The target is an Amphi-Trp domain-containing protein from Chloroflexota, possibly just one domain of it: MSQNKEPQHKYFNLKSQDLKTQLQNLENYISIASKEKIEIWIDSDQETFLAIAPLKAVTAKLKCSILEVEKGIWRIKLSSY

The starting binder is a nanobody: QVQLVESGGGSVQAGGSLRLSCAASGNFRGFGFFGWFRQAPGKEREGVAALLLIRRRTYYADSVKGRFTVSLDNAKNTVYLQMNSLKPEDTALYYCAALRLPPENGNKEYSVEPYWGQGTQVTVSA

The predicted pose of the binder on its target:
Amino acid sequence: MSQNKEPQHKYFNLKSQDLKTQLQNLENYISIASKEKIEIWIDSDQETFLAIAPLKAVTAKLKCSILEVEKGIWRIKLSSY
Amino acid sequence: QVQLVESGGGSVQAGGSLRLSCAASGNFRGFGFFGWFRQAPGKEREGVAALLLIRRRTYYADSVKGRFTVSLDNAKNTVYLQMNSLKPEDTALYYCAALRLPPENGNKEYSVEPYWGQGTQVTVSA
Repeated sequence: MSQNKEPQHKYFNLKSQDLKTQLQNLENYISIASKEKIEIWIDSDQETFLAIAPLKAVTAKLKCSILEVEKGIWRIKLSSY
Repeated sequence: QVQLVESGGGSVQAGGSLRLSCAASGNFRGFGFFGWFRQAPGKEREGVAALLLIRRRTYYADSVKGRFTVSLDNAKNTVYLQMNSLKPEDTALYYCAALRLPPENGNKEYSVEPYWGQGTQVTVSA
């Protein structure tokens, strides 16, 4: 299989949603990542989400990574330590 | 290695003003985000204001809009939080945070490691 050899992940696409809605959904995704010990992938087209979401994730004691998957589209991955 | 040092906290009466400073030292290049957070006793830490450097966009929590202003002095590597019309509910320990963002054309996954200051206390009395 690929380099993601272990965990399944849940994918959420927030493109086209306004920032307030994206941030509201983020609270639920952080809860899922913390409780279920599963990797969460979030695609966003909002630069402010790109900055706020990683800080909220780290505050919730989650690992976080960012990848630009297309120009102006970022994938944020949340996982447990 | 980067250090963030907050200053400017203190005690003030309601209606007053304070200006917090967050001085960054070390390898400052590559930061795309600076933010101010606060934590009141018995409450969760909340975001207060943020500056996204790439587009010079700002974000404010609804509770501080119109009263607080975030700004950056590039020459001093210092981010400020101007707090006007202070209220007792603004009483909290205020933290500065900085985040490196990946370069626009990067194809590699970037692990996020935010930097936090130690905090500066703001106390607003009635």

The site combines a helical stretch of the target, including Glu47, Leu50, Ala51, Leu55 and Val58, with a strand running through Cys64 and Ile66. All structures and binding changes here are computed predictions, not laboratory measurements. Residues are numbered sequentially along each chain, without an antibody scheme. Replacements are always in the binder, and each variant is compared with the template, the best design so far.

## Positions 33, 55 and 108

Phe33 in CDR1 rests on the target's Ala51 and Leu55, Arg55 in CDR2 forms a salt bridge with its Glu47, and Lys108 in CDR3 grazes its strand. What comes of Phe33 to Trp, Arg55 to Phe and Lys108 to Gly?

Predicted affinity is higher, and this variant becomes the template. Trp33 adds a hydrogen bond to the target's Ala51 backbone. Phe55 lies against target residues Glu47, Leu50 and Trp74, while the binder's Arg57 takes over the salt bridge. Both rings plausibly help, though no replacement is isolated.

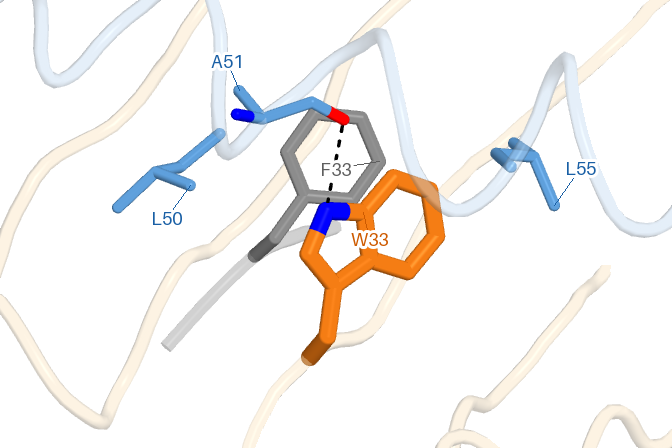
Phe33 to Trp near the target's Leu50, Ala51 and Leu55, with the old side chain gray, the new one orange and target residues blue. Dashes in these pictures mark polar contacts in a single prediction; only those that persist from model to model count as bonds in the text.

## Positions 55 and 114

Phe55 touches the target's Glu47, Leu50 and Trp74, and Pro114 in CDR3 meets its Val58. How do Phe55 to Ile and Pro114 to Asn fare?

The variant is predicted to bind worse. Of the ring's partners, Ile55 keeps only Glu47, and Asn114 has no lasting contact. Either loss of nonpolar packing could be responsible.

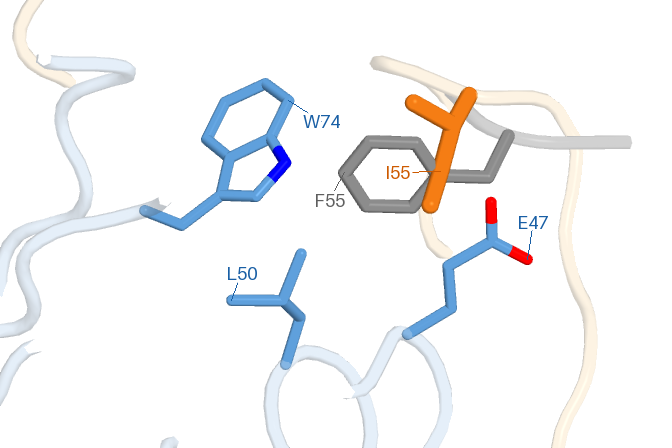
Phe55 to Ile, with the target's Glu47, Leu50 and Trp74.

## Positions 33, 97 and 114

Trp33 bonds to the target's Ala51, Ala97 in CDR3 has no stable partner, and Pro114 touches the target's Val58. What about Trp33 to Tyr, Ala97 to Ile and Pro114 to Tyr?

Binding is less likely, by the model. Ile97 reaches the target's Leu55 and Val58, and Tyr114 keeps Val58, but Tyr33 loses the hydrogen bond. That loss, or giving up proline's rigidity, may outweigh the added packing.

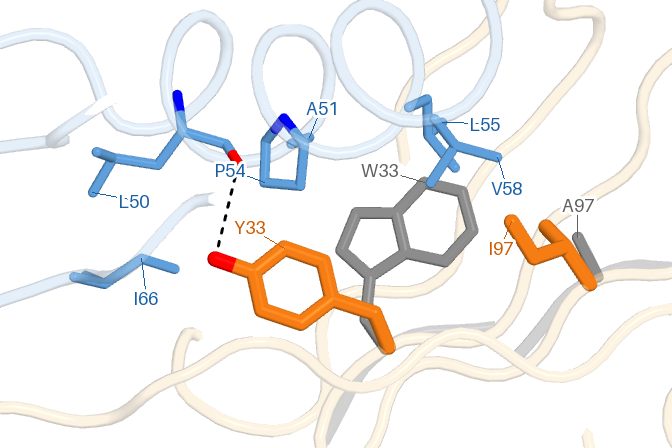
Trp33 to Tyr and Ala97 to Ile, with the target's Leu50, Ala51, Leu55 and Val58.

## Positions 57 and 104

Arg57 in CDR2 pairs with the target's Glu47, while Glu104 in CDR3 makes no regular contact. What follows Arg57 to Gly and Glu104 to Thr?

Predicted affinity is about the same, and the template stays. Neither new residue engages the target, so the salt bridge seems to contribute little.

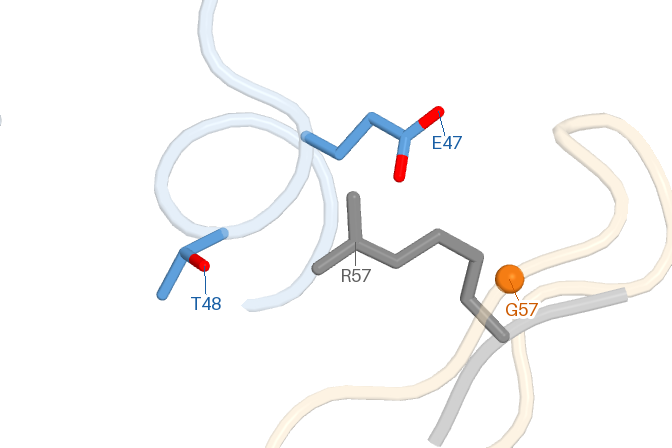
Arg57 to Gly, with the target's Glu47 and Thr48.

## Positions 55, 108 and 114

Phe55 covers the target's Leu50 and Trp74, Gly108 brushes its Ile66 and Leu67, and Pro114 meets its Val58. What do Phe55 to Asn, Gly108 to Asp and Pro114 to Leu do?

This variant is far less likely to bind, by the model. No reliable pose emerges, so contacts cannot explain the drop, though polar asparagine would seem a poor partner for Leu50 and Trp74.

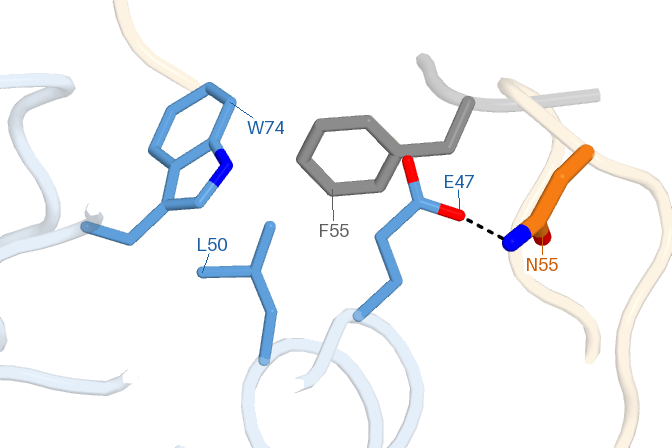
Phe55 to Asn, with the target's Glu47, Leu50 and Trp74.

## Positions 33, 52 and 111

Trp33 and CDR2's Leu52 both touch the target's Ala51, and Ser111 in CDR3 skims its Cys64 and Ser65. What happens with Trp33 to Phe, Leu52 to Tyr and Ser111 to Gly?

Predicted binding hardly changes, so the template is kept. Phe33 loses the bond to Ala51, but Tyr52 bonds to the target's backbone at Leu50 and Ala51, perhaps compensating.

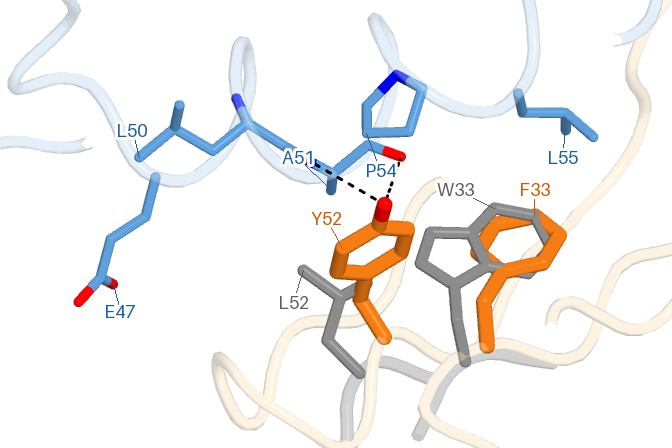
Trp33 to Phe and Leu52 to Tyr, with the target's Leu50, Ala51 and Leu55.

## Positions 33, 107 and 108

Trp33 sits on the target's Ala51 and Leu55, while Asn107 and Gly108 in CDR3 lightly touch its Leu67. How do Trp33 to Leu, Asn107 to Arg and Gly108 to Leu compare?

Predicted affinity is much lower. Leu33 keeps the packing without the hydrogen bond, Arg107 and Leu108 only graze the target, and the binder's Phe55 loses the target's Trp74. A weaker hold on the helix may contribute.

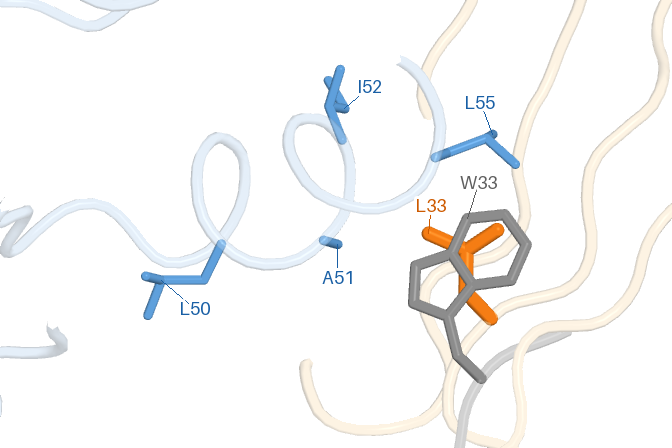
Trp33 to Leu, with the target's Leu50, Ala51, Ile52 and Leu55.

## Positions 33, 108 and 109

Trp33 bonds to the target's Ala51, Gly108 skirts its strand, and Glu109 in CDR3 pairs with its Ser65 and Lys77. What results from Trp33 to Val, Gly108 to Ile and Glu109 to Tyr?

The variant is predicted to bind far worse, with no dependable pose. The cause is uncertain, but valine cannot make tryptophan's hydrogen bond, nor tyrosine glutamate's salt bridge.

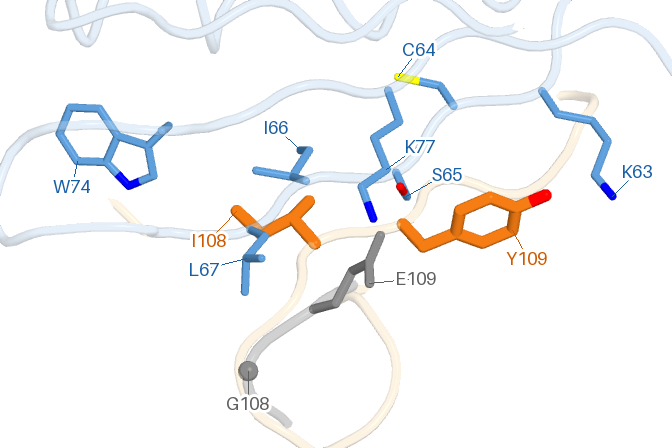
Glu109 to Tyr and Gly108 to Ile, laid onto the earlier pose, with the target's Ser65, Ile66, Leu67 and Lys77.

## Positions 55, 59 and 110

Phe55 reaches the target's Leu50 and Trp74, Tyr59 in CDR2 touches its Ile52, and Tyr110 in CDR3 bonds backbone to backbone with its Ile66. What of Phe55 to Val, Tyr59 to Ser and Tyr110 to Asp?

Predicted affinity falls, and the pose shifts. Ser59 still touches Ile52, but Val55 reaches only the target's Glu47, and Asp110 loses the backbone bond. Both helix and strand seem less firmly held.

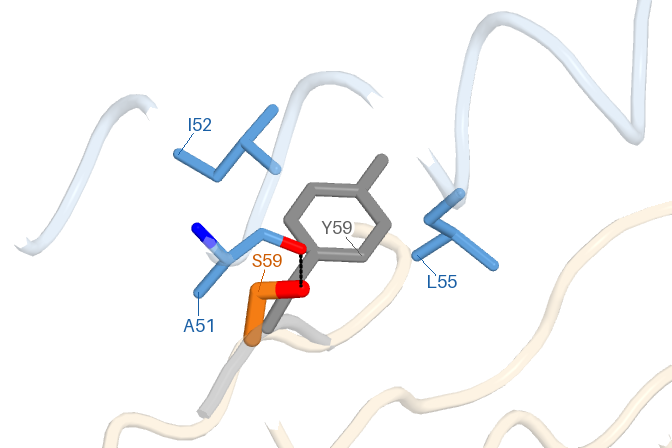
Tyr59 to Ser, with the old binder laid onto the new pose, near the target's Ala51, Ile52 and Leu55.

## Positions 52 and 114

Leu52 lies on the target's Ala51, and Pro114 on its Val58. What is the effect of Leu52 to Val and Pro114 to Trp?

By the model, the variant is less likely to bind. Val52 keeps Ala51 and Trp114 adds the target's Pro54, but the binder's Val112 leaves the target's Ile66. Proline may help shape CDR3, since every variant lacking it has worse predicted binding.

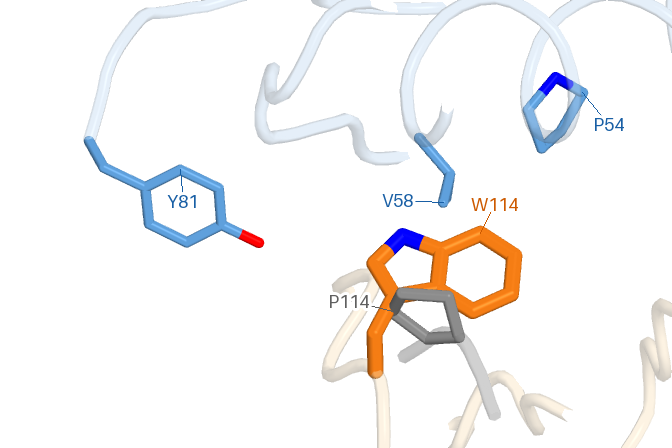
Pro114 to Trp, with the target's Pro54, Val58 and Tyr81.

## Positions 55 and 99

Phe55 contacts the target's Glu47, Leu50 and Trp74, while Leu99 in CDR3 grazes its Pro54, Leu55 and Val58. Where do Phe55 to Tyr and Leu99 to Arg lead?

They are predicted to weaken binding. In a shifted pose, Tyr55 hydrogen-bonds to Trp74 and Arg99 to the target's Cys64 backbone, which loses its bond with the binder's Val112. Arginine may disturb the strand pairing beside this nonpolar patch.

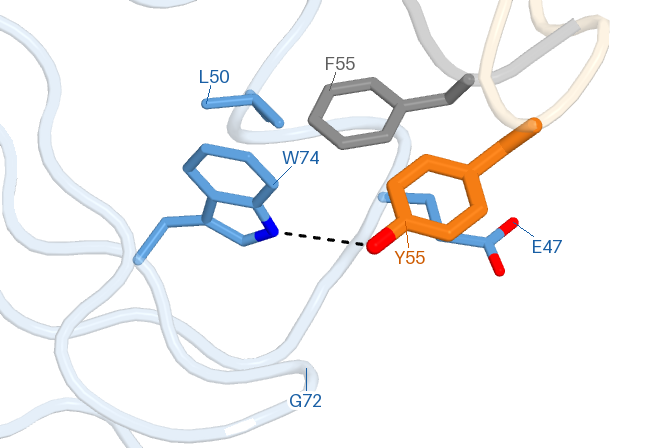
Phe55 to Tyr, with the target's Glu47, Leu50, Gly72 and Trp74.

## Positions 57 and 108

Arg57 holds its salt bridge with the target's Glu47, and Gly108 brushes the target's strand. How do Arg57 to Glu and Gly108 to Asn turn out?

Predicted affinity is essentially unchanged, and the template remains. Glu57 sits near the like-charged Glu47 but hydrogen-bonds to the target's Thr48, while Asn108 has no lasting contact. Charge at 57 again appears to matter little.

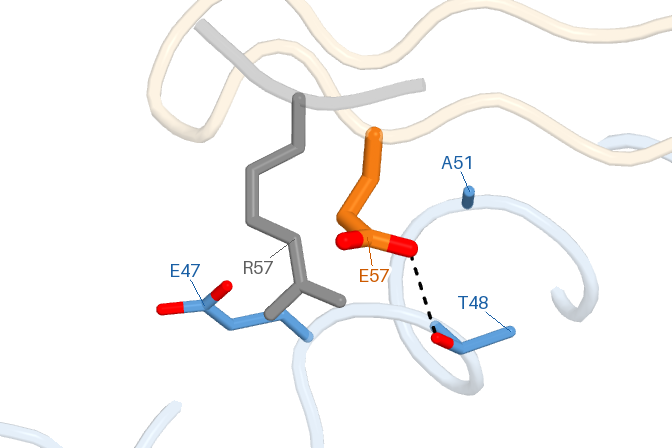
Arg57 to Glu, with the target's Glu47, Thr48 and Ala51.

## Positions 52 and 100

Leu52 touches the target's Ala51, and Arg100 in CDR3 has no settled partner. What do Leu52 to Asn and Arg100 to Glu bring?

The model expects worse binding. Asn52 keeps Ala51 and bonds to the target's Leu50 backbone, while Glu100 stays unengaged. The contacts do not explain the decline.

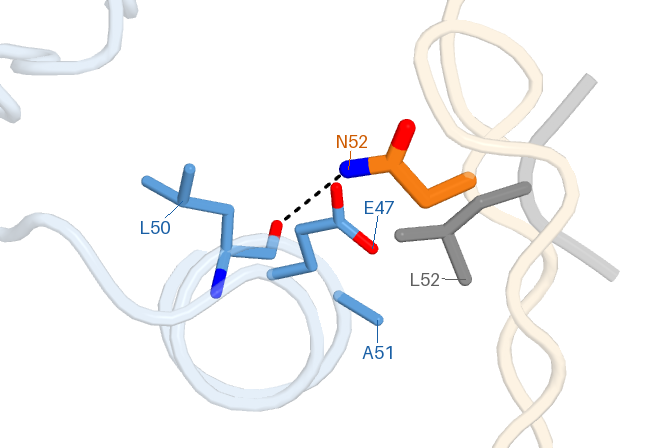
Leu52 to Asn, with the target's Glu47, Leu50 and Ala51.

## Positions 52 and 110

Leu52 meets the target's Ala51, and Tyr110 shares a backbone bond with its Ile66. What happens after Leu52 to Phe and Tyr110 to Phe?

Predicted binding is about level, leaving the template in place. Phe52 keeps Ala51, and Phe110 retains the bond and leans on Ile66, suggesting the tyrosine hydroxyl is dispensable.

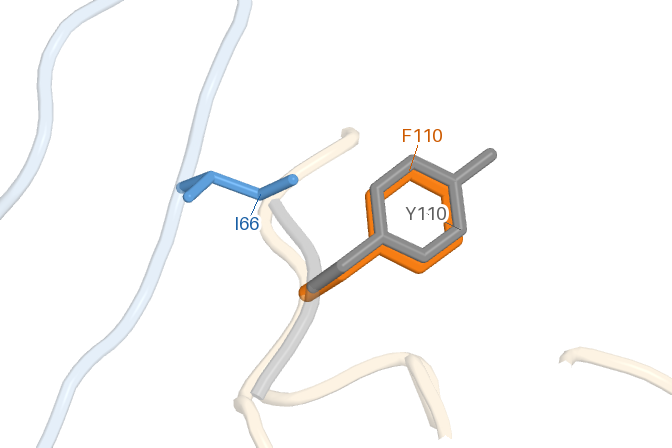
Tyr110 to Phe, with the target's Ile66.

## Positions 52 and 55

Leu52 rests on the target's Ala51, and Phe55 on its Glu47, Leu50 and Trp74. What comes of Leu52 to Ile and Phe55 to Tyr?

Predicted affinity is far higher, and this variant becomes the template. Ile52 adds Leu50, and Tyr55 keeps all three partners while hydrogen-bonding to Trp74. The pose shifts, bringing the binder's framework residues Phe37, Glu44 and Gly47 to the target's Val58, Lys61 and Thr59, respectively. Tyr55 accompanied worse predicted binding alongside Arg99, so its value seems to depend on context.

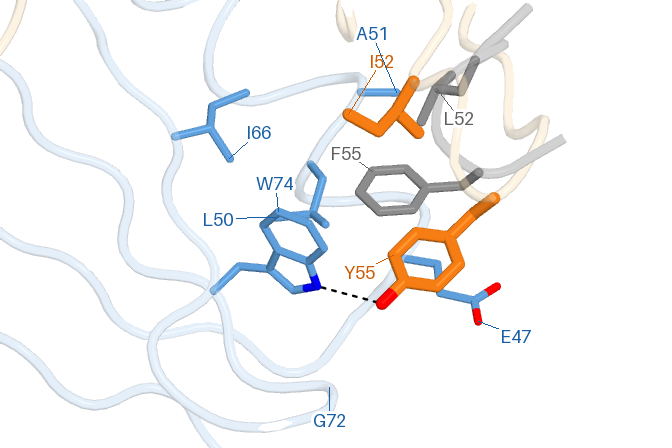
Phe55 to Tyr and Leu52 to Ile, with the target's Glu47, Leu50, Ala51 and Trp74.

## Positions 55, 102 and 107

Tyr55 bonds to the target's Trp74, while Pro102 and Asn107 in CDR3 skim its Leu67. How do Tyr55 to Met, Pro102 to Tyr and Asn107 to His fare?

The variant is predicted to bind much worse. Met55 trades Trp74 for the target's Ala51, Tyr102 finds no partner, and His107 still only grazes Leu67. The pose shifts and the three new framework contacts vanish, possibly because the ring at 55 helped set the binder's angle.

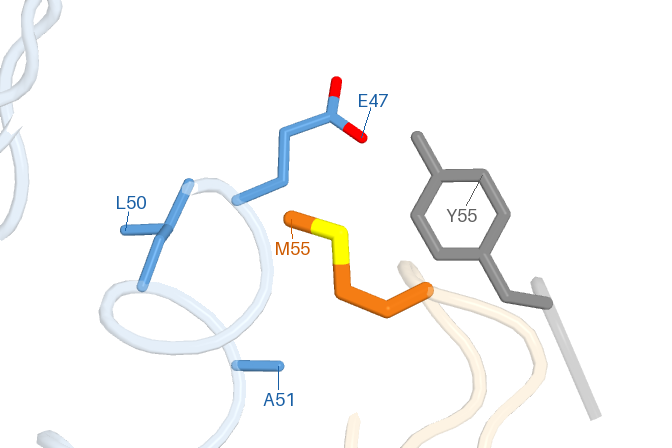
Tyr55 to Met, with the old binder laid onto the new pose, near the target's Glu47, Leu50 and Ala51.

## What this target favors

The best design carries Phe33 to Trp, Leu52 to Ile, Arg55 to Tyr and Lys108 to Gly, and is predicted to bind far better than the start, with a confidently modelled interface: QVQLVESGGGSVQAGGSLRLSCAASGNFRGFGWFGWFRQAPGKEREGVAALILIYRRTYYADSVKGRFTVSLDNAKNTVYLQMNSLKPEDTALYYCAALRLPPENGNGEYSVEPYWGQGTQVTVSA

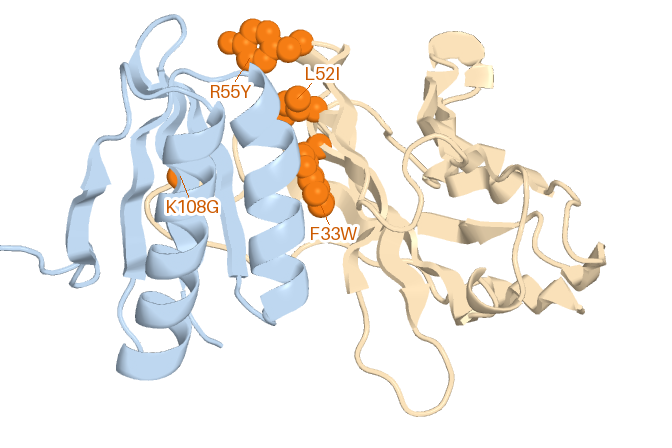
The final complex, target pale blue and binder pale orange, with side chains that differ from the start as orange spheres.

The predictions favor large aromatic and nonpolar side chains against the target's helix. Binder Trp33 covers the target's Ala51 and Leu55 and supplies a hydrogen bond, Ile52 fits against its Leu50 and Ala51, and Tyr55 both packs against and bonds to its Trp74. In CDR3, they favor backbone bonds from Tyr110 and Val112 to the target's strand, nonpolar Leu99 beside it, and Pro114 on the target's Val58. Binder position 57 appears tolerant of charge.

They disfavor nonaromatic residues at binder positions 33 and 55, arginine at 99, leucine, isoleucine or aspartate at 108, and any loss of Pro114. Each was tried only alongside other replacements, so these cautions remain inferences.